Scientist: The problem is to grip a mostly helical surface where aromatic and aliphatic side chains lie among charged ones, so a binder has to cover greasy patches without stranding a charge. The target is a bacterial HTH cro/C1-type domain-containing protein, and the binder is a nanobody.

Target sequence: MPKKNESIPLEHPGIFLEEEFLKPSNITAYRLAKDIGVTPMRISEILRGKRRISANTGLRLAKYFGMSEGYFIRLQAQYDMDKEKETLGKEIQEIKTISLTG

Starting nanobody: QVQLQESGGGLEQAGDSLRLSCAASGLTSNFQGDGWFRQAPGKEREFVAYIFGISGRTYYTNSVKGRFTISRDNAKNTVYLQMNSLKPEDTAVYYCARAEEGLFTARESSFDYWGQGTQVTVSS

Structure prediction before any mutation:
Amino acid sequence: MPKKNESIPLEHPGIFLEEEFLKPSNITAYRLAKDIGVTPMRISEILRGKRRISANTGLRLAKYFGMSEGYFIRLQAQYDMDKEKETLGKEIQEIKTISLTG
Amino acid sequence: QVQLQESGGGLEQAGDSLRLSCAASGLTSNFQGDGWFRQAPGKEREFVAYIFGISGRTYYTNSVKGRFTISRDNAKNTVYLQMNSLKPEDTAVYYCARAEEGLFTARESSFDYWGQGTQVTVSS
Repeated sequence: MPKKNESIPLEHPGIFLEEEFLKPSNITAYRLAKDIGVTPMRISEILRGKRRISANTGLRLAKYFGMSEGYFIRLQAQYDMDKEKETLGKEIQEIKTISLTG
Repeated sequence: QVQLQESGGGLEQAGDSLRLSCAASGLTSNFQGDGWFRQAPGKEREFVAYIFGISGRTYYTNSVKGRFTISRDNAKNTVYLQMNSLKPEDTAVYYCARAEEGLFTARESSFDYWGQGTQVTVSS
């Protein structure tokens, strides 16, 4: 059986950004917004779990923190997928995979 | 490039304690993550513990929570696994692993570097 990854808690990307990037770096939400050229409201909403990390914001965050350009985009995508599976896991399992035998 | 070397494995009795070390060489990143995995004979390698870069937040698989503690000494570029209250079920080869970018899942494929492993054997 493949190794499940549920041992690391599923957190909203904003919590992850705050706890793993802002707090350890001693960077305020205001400073972050200013430094990456977005509104403070956008950052505040992300940190509070009210806004997704868009591709635009994710690229800016990745450059700012020296991460690969897709890092924050993948973080958001993984969260979205995991949240959806909590409610739709059974329905997805019932979808039949098409056969491409020819 | 990063090279990882585990040490500290051995033969212990149930209830004993043991500390594993993982010495890393090469470049470090403030937002890296480090972890321990283990593989018992005939089983798939499984996640044990993980510690984030500079935040130091930690995560553990349920079977070791409360008994094992992962920690890191950044000055020595070394990661530790303190294993208390050992059980025969903890018998495995223990591997340390590093991801250059801190992980939000504990999948093996997300780790960039792996050590050679150190054997821990716990007798009843």

Colleague: Every structure and verdict here comes from a prediction model, not from an assay. Numbering runs sequentially along each chain, with no antibody scheme. Each step makes one replacement in the nanobody and is compared with the parent, the best design so far.

Scientist: Take Ser55 to Asn in CDR2. The serine hydrogen-bonds to the target's Glu20 and rests against it.

Colleague: The modelled interaction gets weaker, so serine stays. The pose shifts, and Asn55 only grazes the target's Glu19 and Pro24, with no bond to Glu20. The longer amide may not fit where the small hydroxyl does.

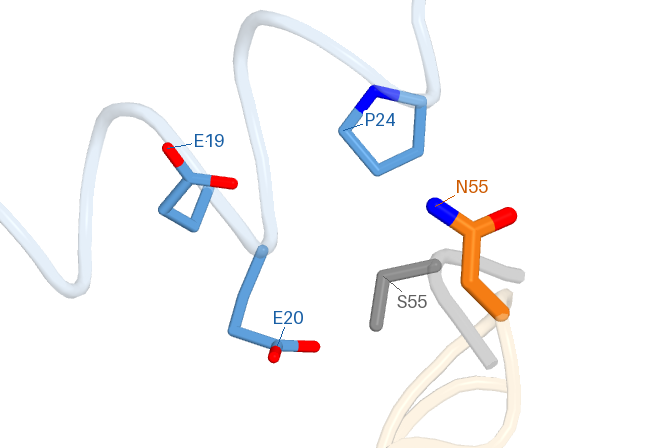
Ser55 to Asn near Glu19, Glu20 and Pro24, with the old side chain gray, the new one orange and target residues blue. In every panel, a dashed line is a polar contact in that particular model; only those that persist from model to model count as bonds in the text.

Scientist: What about Phe52 to Lys? This CDR2 ring lies against the target's Phe16 and Glu20.

Colleague: That is a far poorer predicted binder, and it is dropped. No reliable pose emerges, so there are no new contacts to read. Lysine might seem suited to the nearby glutamates, but it probably cannot replace a flat ring against Phe16.

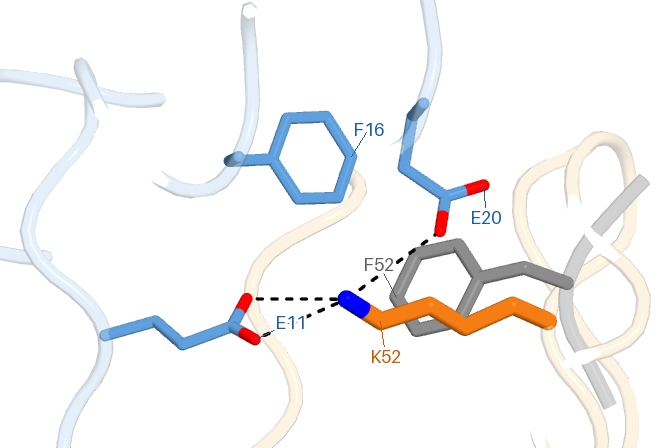
Phe52 to Lys, with the target's Glu11, Phe16 and Glu20.

Scientist: Arg57, also in CDR2, forms salt bridges with the target's Glu11 and Glu20 and leans on Glu19 and Glu20. How does Arg57 to Gln fare?

Colleague: It scores far below the parent. Gln57 merely brushes Glu20, and the salt bridges are gone. This acidic patch appears to need arginine's charge and reach, which a shorter, neutral amide lacks.

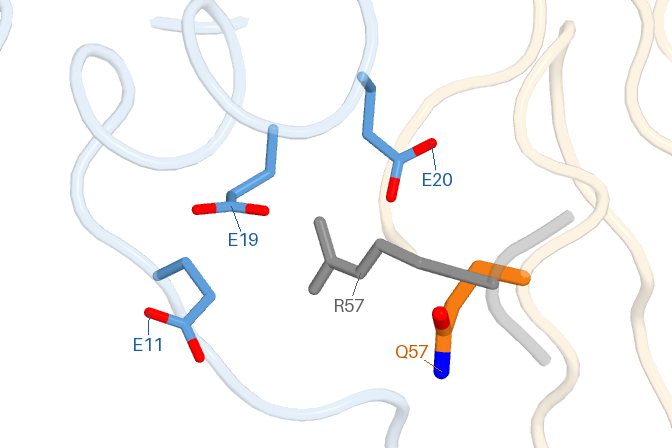
Arg57 to Gln beside the target's Glu11, Glu19 and Glu20.

Scientist: In CDR3, Arg107 makes only glancing contact with the target's Gln78. What does Arg107 to Leu do?

Colleague: It is predicted to be deleterious, and the parent stands. Leu107 finds no lasting partner, while the binder's Phe31 loses its hold on the target's Phe21, Phe65 and Met67. That distant loss may be the cost, though the local contacts do not explain it.

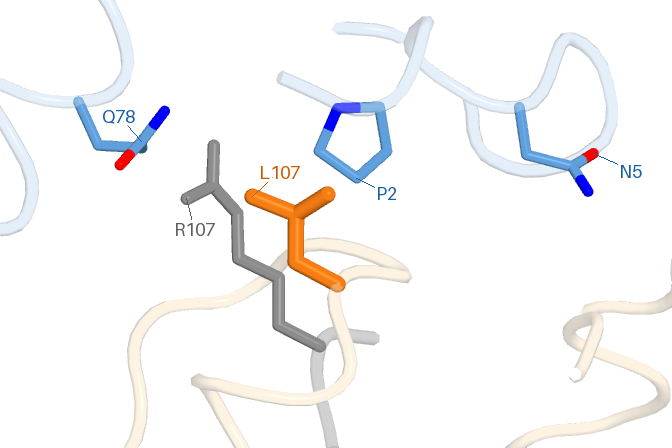
Arg107 to Leu, shown with the target's Pro2, Asn5 and Gln78.

Scientist: Gly102 in CDR3 hydrogen-bonds through its backbone to the target's Tyr71. What happens with Gly102 to Pro?

Colleague: The modelled interaction gets stronger, and this becomes the parent. Pro102 keeps the backbone bond and adds packing against the target's Phe16, Phe21 and Tyr71, while the binder's Leu103 now reaches the target's Ile8. The ring probably fills an aromatic hollow that glycine leaves empty, and it may also stiffen the loop.

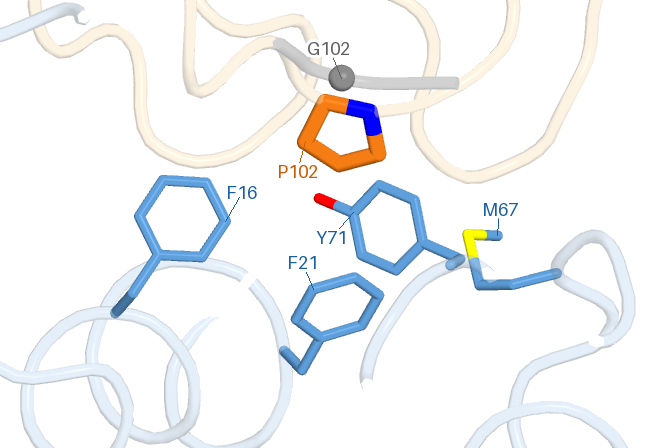
Gly102 to Pro among the target's Phe16, Phe21, Met67 and Tyr71.

Scientist: With proline in place, Ser55 still hydrogen-bonds to the target's Glu20. How does Ser55 to Asn do on this parent?

Colleague: It scores below it, so serine remains. This time Asn55 bonds to Glu20 and to the backbone of Glu19, but the binder's Arg57 stops packing against both. In either background asparagine disturbs the arginine's packing, which suggests that a new hydrogen bond may not pay for unsettling a neighbor.

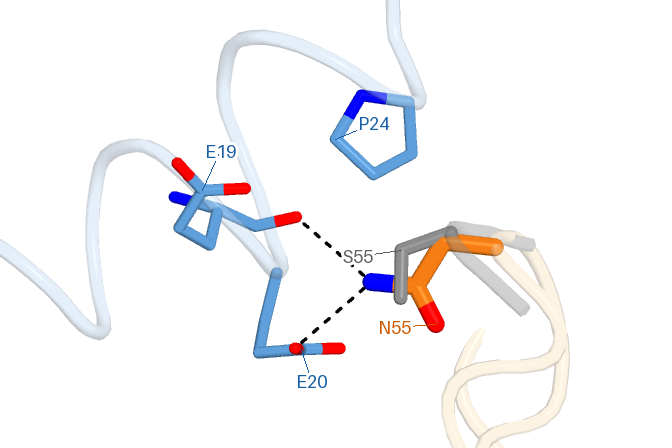
Ser55 to Asn in the proline-bearing parent, near the target's Glu19, Glu20 and Pro24.

Scientist: Consider Leu103 to Ile in CDR3, where the leucine touches the target's Ile8.

Colleague: The replacement is predicted to be advantageous and is carried forward with Pro102. Ile103 touches the same Ile8, so the contacts alone do not explain the gain. Branching at the beta carbon may favor the loop's bound shape.

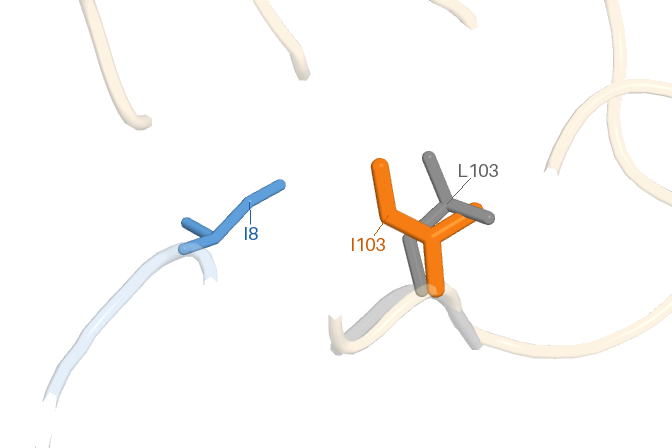
Leu103 to Ile next to the target's Ile8.

Scientist: Glu101 in CDR3 lies along the target's Met67, Ser68 and Tyr71, hydrogen-bonds to the side chain and backbone of Ser68, and pairs with Arg74. What of Glu101 to Asp?

Colleague: It gives a poorer predicted binder, so glutamate is kept. Asp101 still meets Met67 and Tyr71 but loses the Ser68 bonds and the salt bridge. The charge is the same, yet with one methylene fewer the carboxylate apparently falls short of its partners.

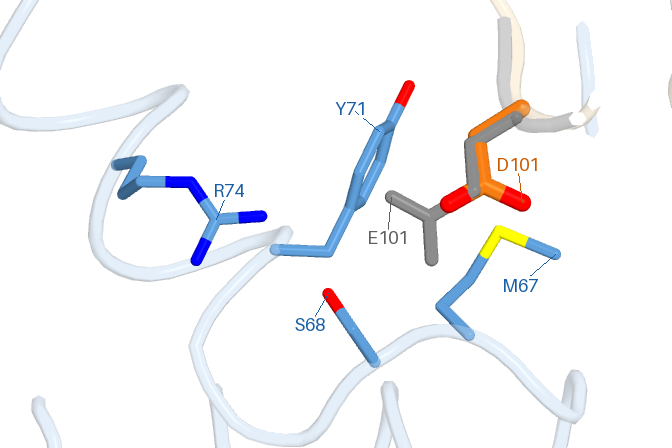
Glu101 to Asp, with the target's Met67, Ser68, Tyr71 and Arg74.

Scientist: In CDR1, Phe31 nestles against the target's Phe21, Phe65 and Met67. How does Phe31 to Tyr compare?

Colleague: It is predicted to be severely damaging and is set aside. The pose changes, and Tyr31 has no steady contact with the target. The binder's Asn30 and Gln32 gain hydrogen bonds to the target's Ser68 and Tyr71 respectively, while Glu101 loses its bonds to Ser68. The nonpolar pocket probably has neither room nor a partner for a hydroxyl.

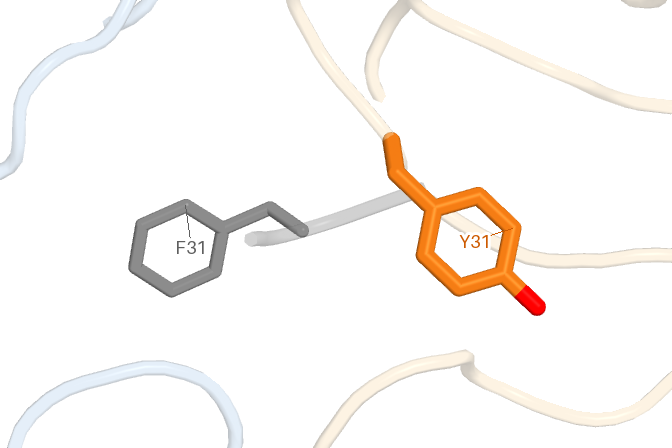
Phe31 to Tyr, with the old binder laid onto the new pose and no target residue close enough to draw.

Scientist: And Phe52 to Tyr, at the ring that covers the target's Phe16 and Glu20?

Colleague: That is predicted to be neutral, leaving the parent unchanged. Tyr52 covers the same residues. This site already borders a charged side chain, so it can presumably accommodate a hydroxyl as long as the ring is there.

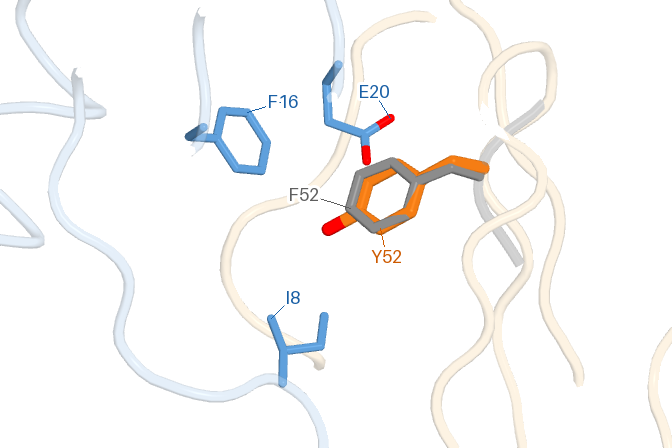
Phe52 to Tyr beside the target's Ile8, Phe16 and Glu20.

Scientist: Pro102 sits against the target's Phe16, Phe21 and Tyr71, with its backbone bonded to Tyr71. What follows from Pro102 to Leu?

Colleague: The modelled interaction weakens, and proline stays. Leu102 retains the backbone bond and Phe21, but lies against Glu20 instead of Phe16 and Tyr71. The binder's Phe104 also loses Phe16. Since proline outscores both glycine and leucine, compact shape or rigidity seems to matter more than greasy bulk.

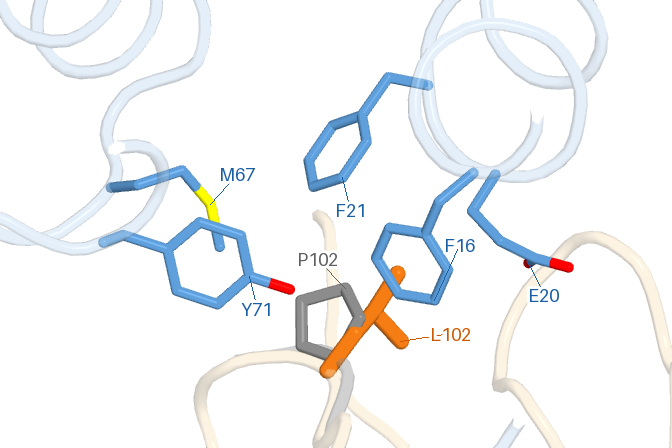
Pro102 to Leu, with the target's Phe16, Glu20, Phe21, Met67 and Tyr71.

Scientist: Ile103 rests on the target's Ile8. How does Ile103 to Val score?

Colleague: About level with the parent, which keeps its isoleucine. Val103 still reaches Ile8. Both residues are beta-branched and leucine is not, which fits the idea that branching counts for more than size here.

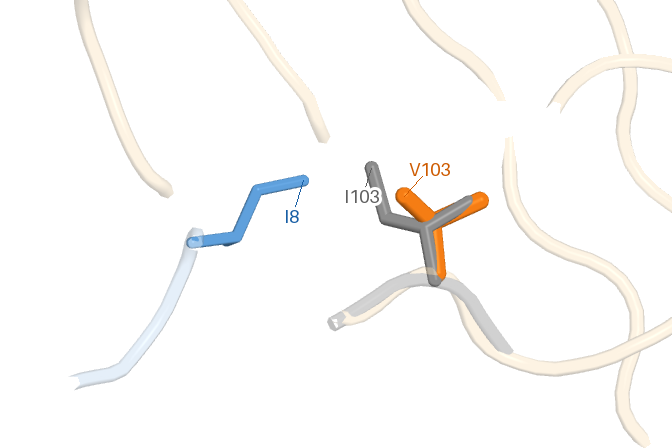
Ile103 to Val next to the target's Ile8.

Scientist: What about Glu101 to Tyr? The glutamate has its bonds to the target's Ser68, its salt bridge to Arg74 and its packing along Met67 and Tyr71.

Colleague: The result is a much poorer predicted binder and is not kept. Tyr101 lies against Tyr71 and Arg74 without those polar links. The pose moves, and the binder's Pro102 loses Phe21 and its bond to Tyr71. Taken with aspartate, this suggests the position needs both the negative charge and glutamate's length.

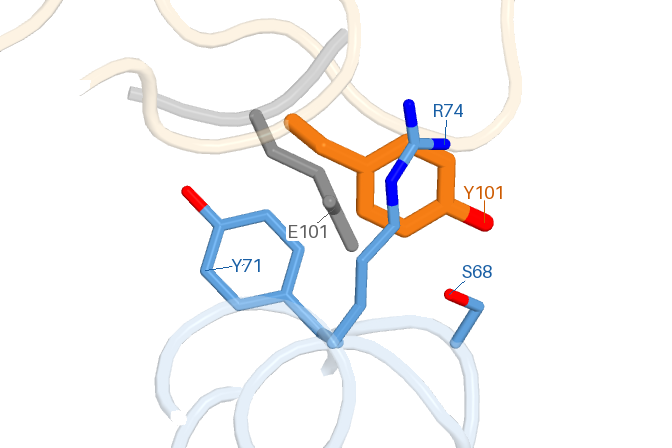
Glu101 to Tyr near the target's Ser68, Tyr71 and Arg74, with the old binder laid onto the new pose.

Scientist: Thr105 in CDR3 leans on the target's Gln78. What does Thr105 to Ser change?

Colleague: It is predicted to be tolerated, with no gain, so threonine remains. Ser105 only skims Gln78, which suggests that the packing from threonine's methyl group contributes little.

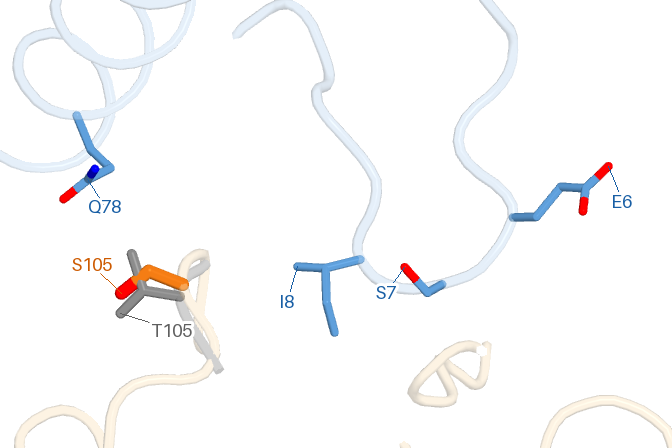
Thr105 to Ser, with the target's Glu6, Ser7, Ile8 and Gln78.

Scientist: In this parent, Arg107 lies close to the target's Lys3, positive beside positive. How does Arg107 to Val do?

Colleague: The modelled interaction is essentially unchanged, and the parent stands. Val107 makes no stable contact, and removing the like charge brings no evident benefit. Leucine scores lower in an earlier parent, so neither nonpolar residue helps, and their difference could reflect the background as much as the side chain.

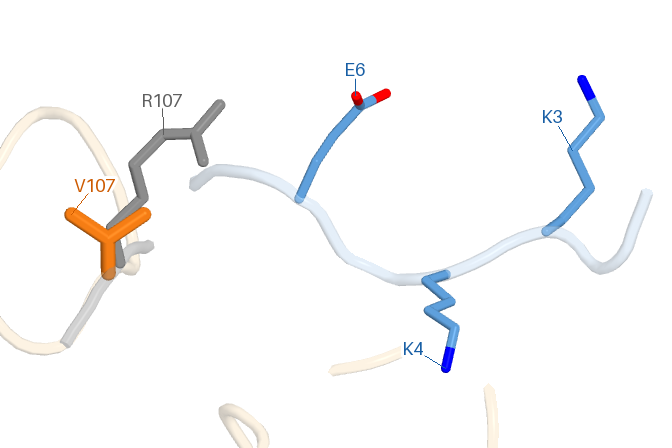
Arg107 to Val near the target's Lys3, Lys4 and Glu6.

Scientist: Tyr50 in CDR2 now only brushes the target's Ile8. What happens with Tyr50 to Arg?

Colleague: It is predicted to be strongly deleterious, so tyrosine is retained. Arg50 does pack against Ile8, and the binder's Arg107 ends up near the target's positive Lys85. Those contacts hardly explain so large a drop. A charge beside a nonpolar residue may be costly, or the tyrosine may support the binder's own loops.

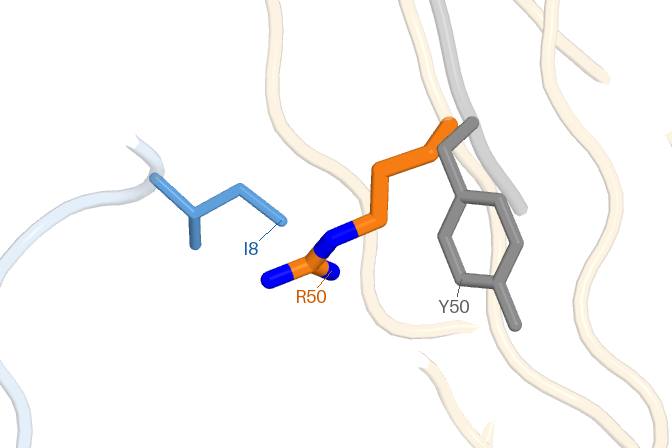
Tyr50 to Arg beside the target's Ile8.

Scientist: Which design comes out best overall?

Colleague: The one carrying Gly102 to Pro and Leu103 to Ile. It scores far above the starting nanobody, and its interface is predicted with confidence.

Final nanobody: QVQLQESGGGLEQAGDSLRLSCAASGLTSNFQGDGWFRQAPGKEREFVAYIFGISGRTYYTNSVKGRFTISRDNAKNTVYLQMNSLKPEDTAVYYCARAEEPIFTARESSFDYWGQGTQVTVSS

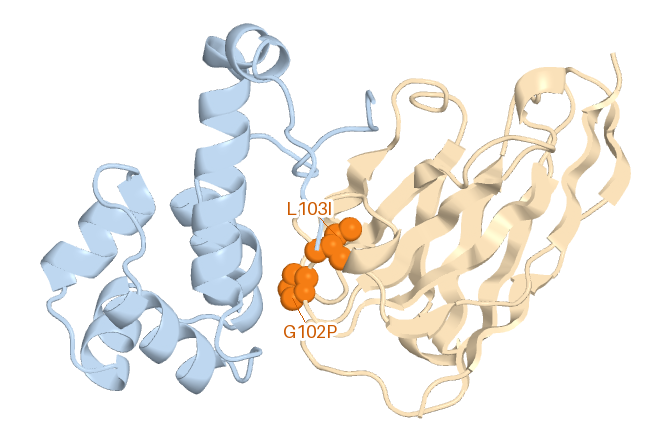
The whole final complex, with the target pale blue, the binder pale orange and the side chains that differ from the start as orange spheres.

Scientist: So what does this target want from a binder?

Colleague: The predictions favor closely fitted rings on its nonpolar surface: Phe31 against the target's Phe21, Phe65 and Met67, phenylalanine or tyrosine at 52 over Phe16, and Pro102 among Phe16, Phe21 and Tyr71. Position 103 does best with a beta-branched residue against Ile8. The binder's Phe104 also packs broadly, though no step tests it.

Around that core they favor long, complementary charges, with Arg57 reaching the target's Glu11 and Glu20, and Glu101 reaching Ser68 and Arg74. A small serine suits 55, and tyrosine is worth keeping at 50 despite its faint contact. Position 105 accepts serine, and 107 accepts valine, without gain. The things to avoid, by these predictions, are a hydroxyl on the ring at 31, a positive charge at 50 or 52, asparagine at 55, leucine at 102, and shortening or neutralizing the side chains that form the salt bridges.